# A minibinder against Mycobacterium dihydrodipicolinate reductase

A tryptophan on a loop is the most distinctive residue of this site, on a Mycobacterium protein of the dihydrodipicolinate reductase family. The binder is a helical miniprotein of 89 residues. All structures and binding outcomes here are computed, not measured.

Target sequence: MSTDRPMRVIQWTTGNIGRRSLHAIIDRPDMELVGVYAHGPEKVGVDAADLAGWPEPTGVQATNDIDALLALGADACCYNPLWPNIDELVRLLESGVNVCTSAAWITGGKQTPQDRERIIAACERGGSTIFGSGAHPGMTNMVGMVLSAACERVD

Starting design: MSFFENYYEMNKELFEGIDGSEEYSLEEFEEVVRELFEEYGREDLYEEEKDIAIEFVKELYEYAKKNGLIGVAYDMLKDLVEDEIDEYQ

This is the structural model for those sequences.
Amino acid sequence: MSTDRPMRVIQWTTGNIGRRSLHAIIDRPDMELVGVYAHGPEKVGVDAADLAGWPEPTGVQATNDIDALLALGADACCYNPLWPNIDELVRLLESGVNVCTSAAWITGGKQTPQDRERIIAACERGGSTIFGSGAHPGMTNMVGMVLSAACERVD
Amino acid sequence: MSFFENYYEMNKELFEGIDGSEEYSLEEFEEVVRELFEEYGREDLYEEEKDIAIEFVKELYEYAKKNGLIGVAYDMLKDLVEDEIDEYQ
């Protein structure tokens, strides 16, 4: 029983938004980067340090293999695509990964009823939570607060 | 503070010199998204995601109109969309 182990985190995409979250995850001693998702082949195999502008290799390379990422058993995912993909979110949530997302429409309640039902069901199946916060200044502070809260709720 | 407020503040230097008073309609915001996907040969991705993209664009437009930032938000939208398309390359 370790109360001090870092939260194991996946970063989902590495555009302008995700790059900043990725940098924050690498920099925080209470988090361990365990995976990075990237859609396209130009980023696959690239070390997270290069994607985030971090000075030292992390040893974690970006992949587009979703099954491999889900098999990591991460605690949480920082989900930063410009537009949310409901299928991706369902897969993450039903696998037991908690999700923090920048996708504003999830926090704004503008999902279709069908999409909301799918997300709720995935959270129930996985014992997981999704949290979105398009209102917080500074992505790095928000990532830390949301992921900490999500881990407490899993207890 | 919205996602758009955060993005604007974190990237203010990208928008220096942009004429924030320039006016665009919501239809023009929606059109530029489709046009960018077409320019990069990714109409397939646009067709898969367009309902969600349209909702994103509407939210951005409401924010921009409320804050008198239509011209800035238009350029911001183009930057965001190009960045997203590049993720698939």

Each mutant is built on and compared with the working design, the best so far. Swaps always refer to binder residues.

## A53->V and E87->M

These swaps seem to diminish predicted affinity. Binder A53, on helix 3, lies against target W83, where valine may be crowded. Binder E87, on helix 4, forms a salt bridge with target K43 that methionine cannot keep. The mutant has no reliable pose, so both explanations are inferences.

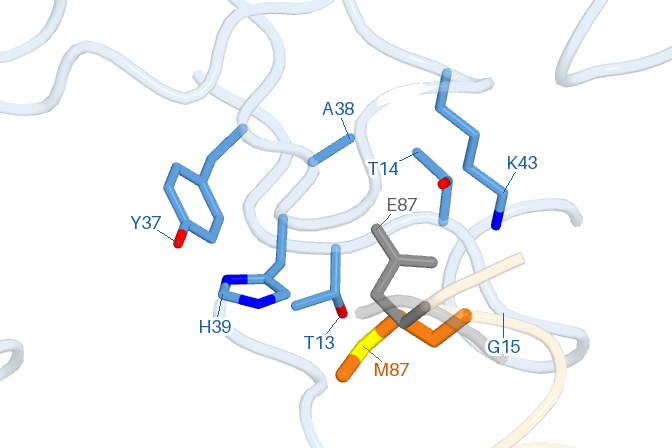
E87->M near target H39 and K43, with the old side chain gray, the new one orange and target residues blue. Each close-up shows one of several predicted models, with close polar atoms joined by dashes; the text goes by what most predictions agree on, which may be fewer bonds.

## M1->I, D83->L and Q89->W

Against the target, this trio makes for a far worse predicted binder, with no dependable pose. Binder D83, on helix 4, hydrogen-bonds to the backbone of target N16, which a leucine side chain cannot do. The binder's ends may also matter: M1 rests on target A135 and P137, while Q89 only grazes the site.

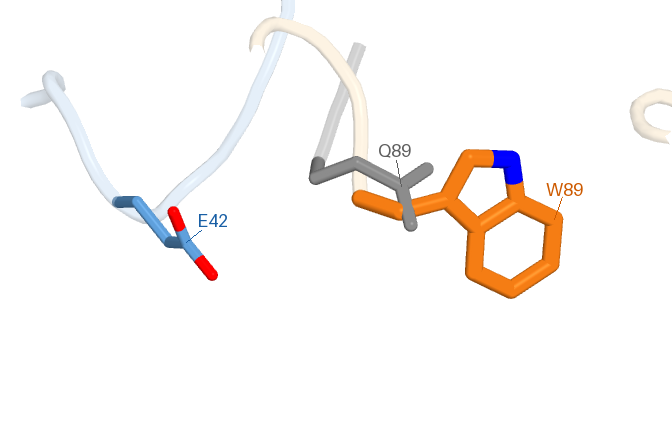
Q89->W beside target E42, with the mutant laid onto the working design's pose.

## N6->H, E59->Y and Y88->S

What these swaps produce is far weaker modelled binding and an uncertain pose. Binder N6, on helix 1, hydrogen-bonds to the backbone of target H136, a geometry histidine may not match. Binder Y88 leans on and hydrogen-bonds to target H39, probably beyond serine's reach. Binder E59 has no lasting contact to lose.

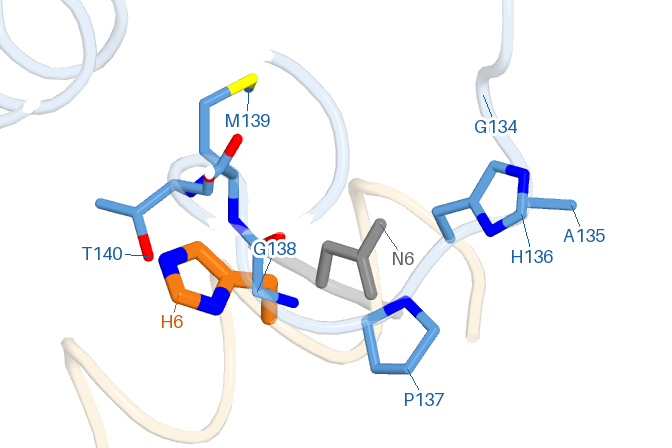
N6->H near target H136 and P137, with the mutant laid onto the working design's pose.

## E84->N and E87->Q

The prediction for this pair is a large loss in affinity. On helix 4, binder E84 hydrogen-bonds to the backbone of target L82, and the shorter asparagine may fall short. Glutamine keeps the length of binder E87 but lacks the charge that pairs with target K43. No trustworthy pose confirms either idea.

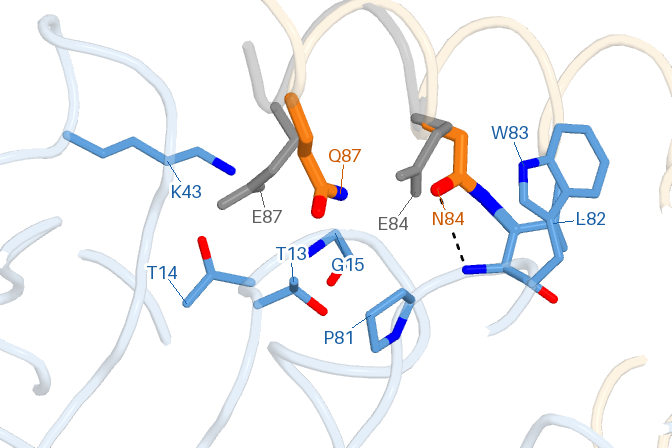
E87->Q and E84->N with target K43, L82 and W83.

## F56->I and E59->W

These helix 3 swaps seem to lower computed affinity, leaving the pose unresolved. Binder F56 lays its ring against target L82 and W83, and isoleucine probably covers them less well. Tryptophan adds bulk a turn away.

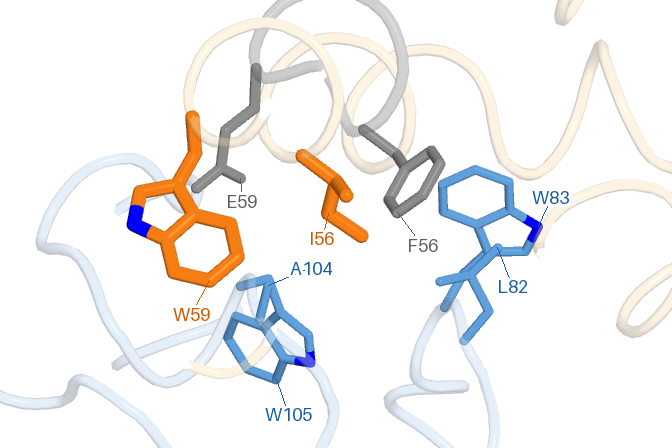
F56->I and E59->W near target L82, W83 and W105.

## S2->H, I52->W and D83->N

This combination makes for a worse predicted binder that cannot be placed with confidence. Binder I52 nestles among target W83, P84 and W105, where tryptophan may not fit. Neutralizing binder D83 may weaken its bond to the target backbone. Binder S2 is peripheral.

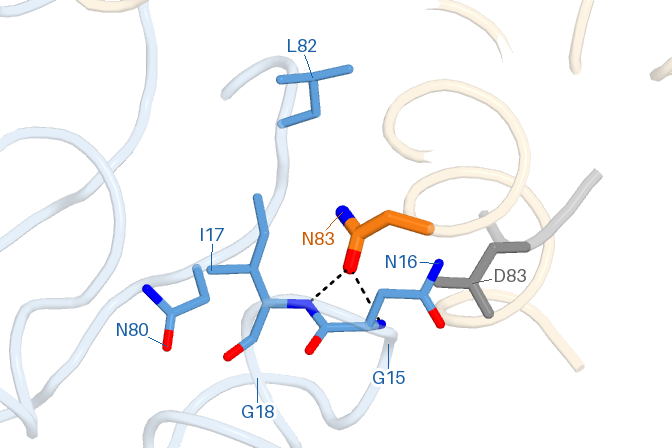
D83->N beside target G15, N16 and I17.

## E49->Y and I52->Q

What this pair produces is far tighter predicted binding. On helix 3, binder E49 touches only target W83, whereas tyrosine also reaches target N85. Glutamine stays against target W83 and P84 and adds a hydrogen bond to the P84 backbone, impossible for isoleucine's side chain. Binder E48 also gains a hydrogen bond to target N85. This loop appears to suit side chains offering both surface and polar groups. Both swaps enter the working design.

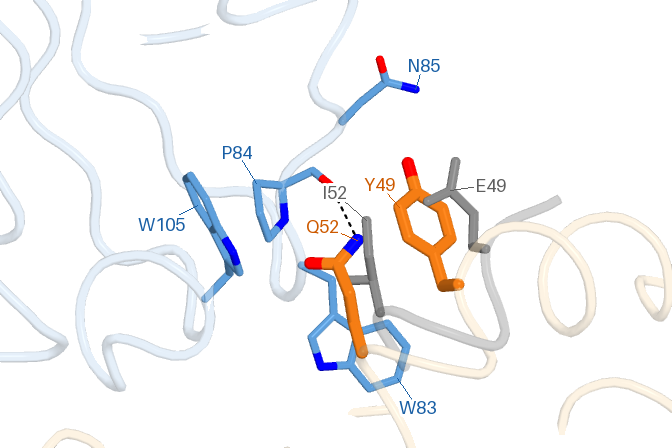
I52->Q and E49->Y with target W83, P84, N85 and W105.

## G20->D and Y49->E

The computed verdict here is a large drop in affinity. Restored glutamate still touches target W83, but both its position and binder E48 lose contact with target N85. That suggests the tyrosine matters, although replacing binder G20, outside the interface, could also strain its loop.

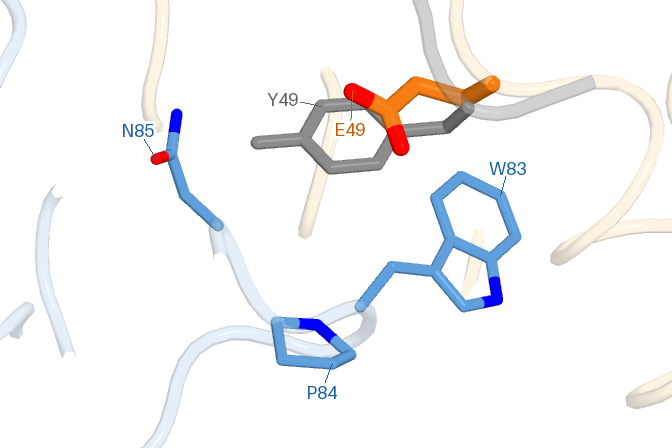
Y49->E beside target W83, P84 and N85.

## D51->E, E55->S and E84->F

These swaps seem to enhance predicted affinity. Phenylalanine gives up the hydrogen bond to the backbone of target L82 but lies against both L82 and W83, a greasy patch that plausibly prefers a ring to a charge. The other new side chains, on helix 3, make no stable contact in this model, though their share is untested. All three are carried forward.

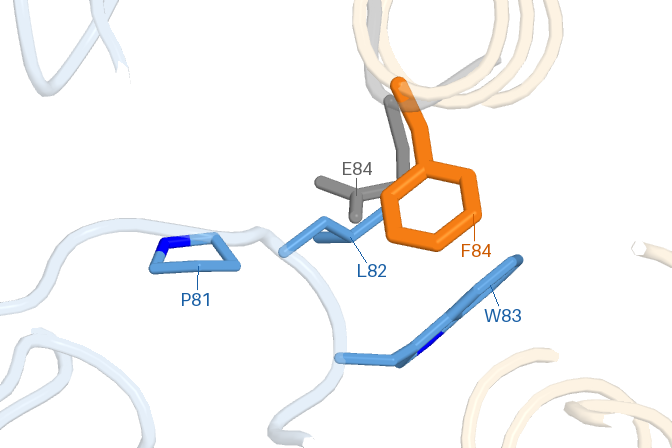
E84->F with target P81, L82 and W83.

## E22->K, D75->E and L80->N

Against the target, this set makes for an essentially unchanged binder in the prediction. Binder positions 22 and 75 stay off the interface. Binder L80 rests on target L82, which asparagine only brushes, so that contact looks dispensable. The swaps are not kept.

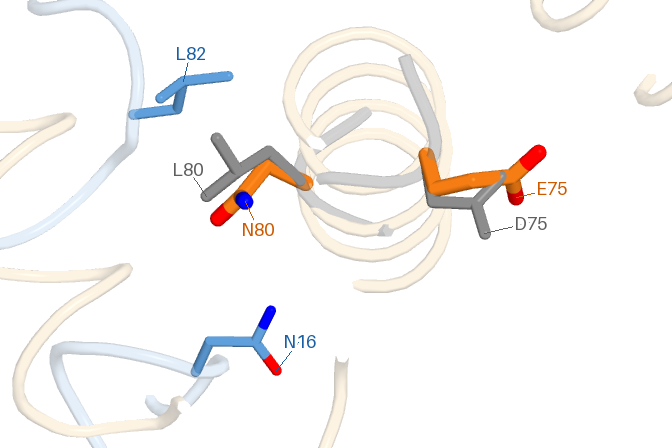
L80->N and D75->E with target N16 and L82.

## Q52->V, A53->Y and D83->P

The result is far weaker predicted binding, without a reliable pose. Valine cannot make the hydrogen bond from binder Q52 to target P84, and tyrosine may collide with target W83. Proline removes the carboxylate that binds target N16 and may distort helix 4.

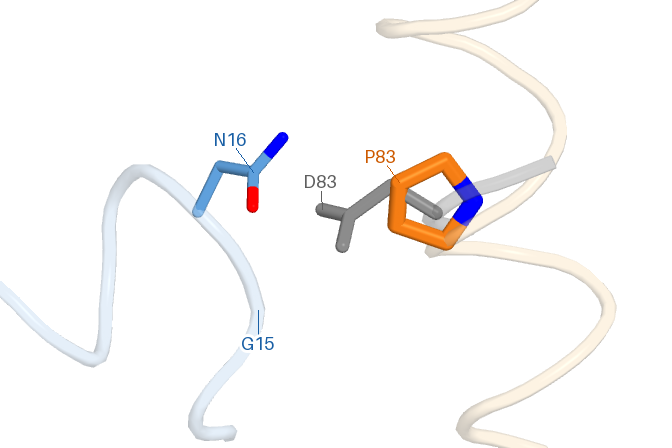
D83->P near target G15 and N16, with the mutant laid onto the working design's pose.

## S2->N, F3->W and D79->S

The expectation here is no real difference in affinity. On helix 1, binder F3 touches target I17 and L82. Tryptophan trades I17 for target A104, G134 and A135 and hydrogen-bonds to the backbone of target S102, yet no net benefit follows. The other swaps remove only glancing contacts. The working design stands.

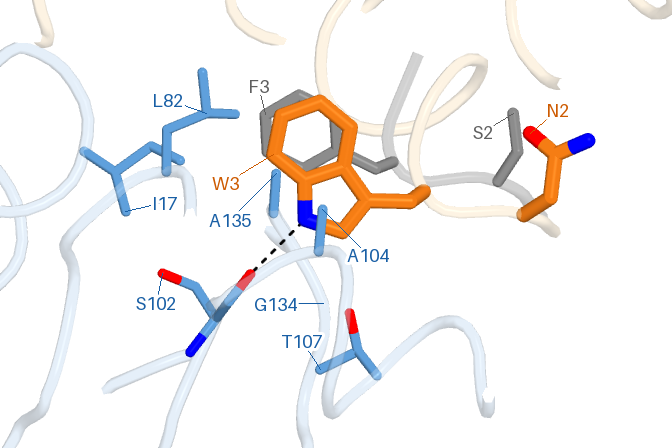
F3->W and S2->N near target I17, L82, S102 and A135.

## L14->K, E59->D and L69->Q

This trio seems to raise modelled affinity. Binder E59 only skims target K110, while the shorter aspartate forms a salt bridge with it. On helix 1, lysine hydrogen-bonds to target N16, where leucine has no steady partner. Binder Q69 remains off the interface. Either new polar contact could contribute, and all three swaps are kept.

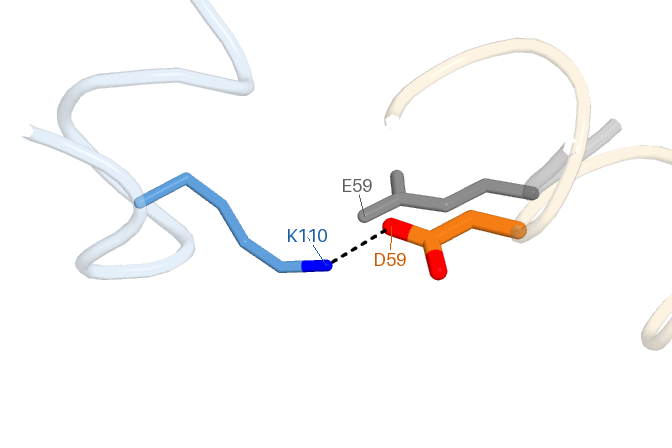
E59->D beside target K110.

## E51->K, D79->S and L80->R

These swaps make for a far worse predicted binder with no settled pose. Binder D79 hydrogen-bonds to target N16 in the working design, but serine is tolerated there in an earlier mutant, as is asparagine at binder position 80. Suspicion therefore falls on the long, charged arginine beside target L82, though the charge reversal at noncontacting binder E51 may contribute.

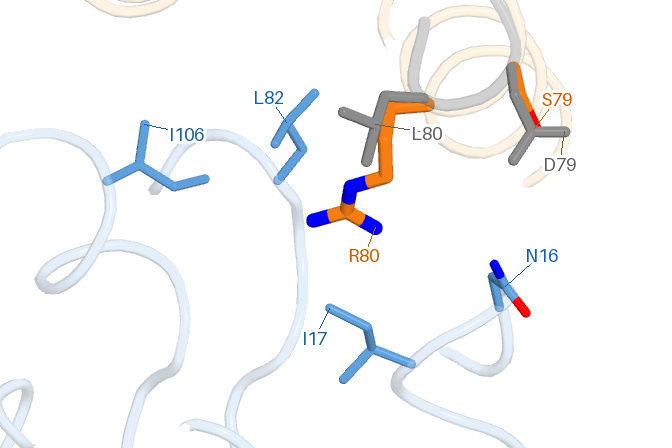
L80->R and D79->S near target N16, I17 and L82.

## Y7->V, K14->E and D59->Y

What these swaps produce is roughly unaltered computed binding. Hydrogen bonds from binder Y7, K14 and D79 to target N16 disappear, as does the salt bridge to target K110. New contacts may compensate: binder Y59 meets target T107, and binder N11 bonds to target N16. The contacts do not fully explain the tie, and the mutant is not adopted.

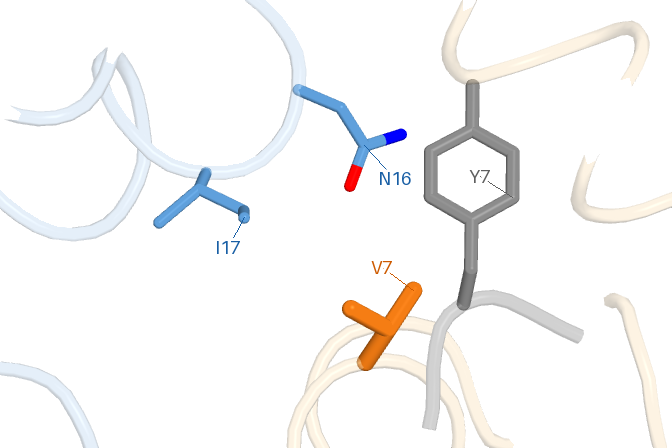
Y7->V beside target N16 and I17.

## What the target wants

The best design carries L14->K, E49->Y, D51->E, I52->Q, E55->S, E59->D, L69->Q and E84->F. It is predicted to bind far better than the start, with a confidently modelled interface.

Final design: MSFFENYYEMNKEKFEGIDGSEEYSLEEFEEVVRELFEEYGREDLYEEYKEQAISFVKDLYEYAKKNGQIGVAYDMLKDLVEDFIDEYQ

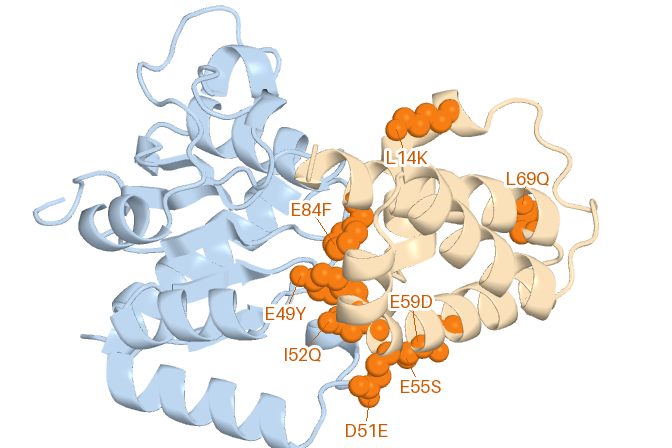
The final complex, with the target pale blue, the binder pale orange and side chains that differ from the start as orange spheres.

The predictions favor surrounding target W83 with aromatic rings at binder positions 37, 49, 56 and 84, a small residue at 53, and a glutamine at 52 that reaches the target backbone. They also favor polar anchors: binder D83 at target N16, binder E87 at target K43, and binder Y88 at target H39. Binder positions 3, 7, 14 and 59 appear more flexible.

Since every mutant combines swaps, these single-position preferences are inferences. On that basis, the predictions favor avoiding bulk at binder positions 52 and 53, arginine at 80, loss of the acids at 83 and 87, and loss of the rings at 49, 56 and 88.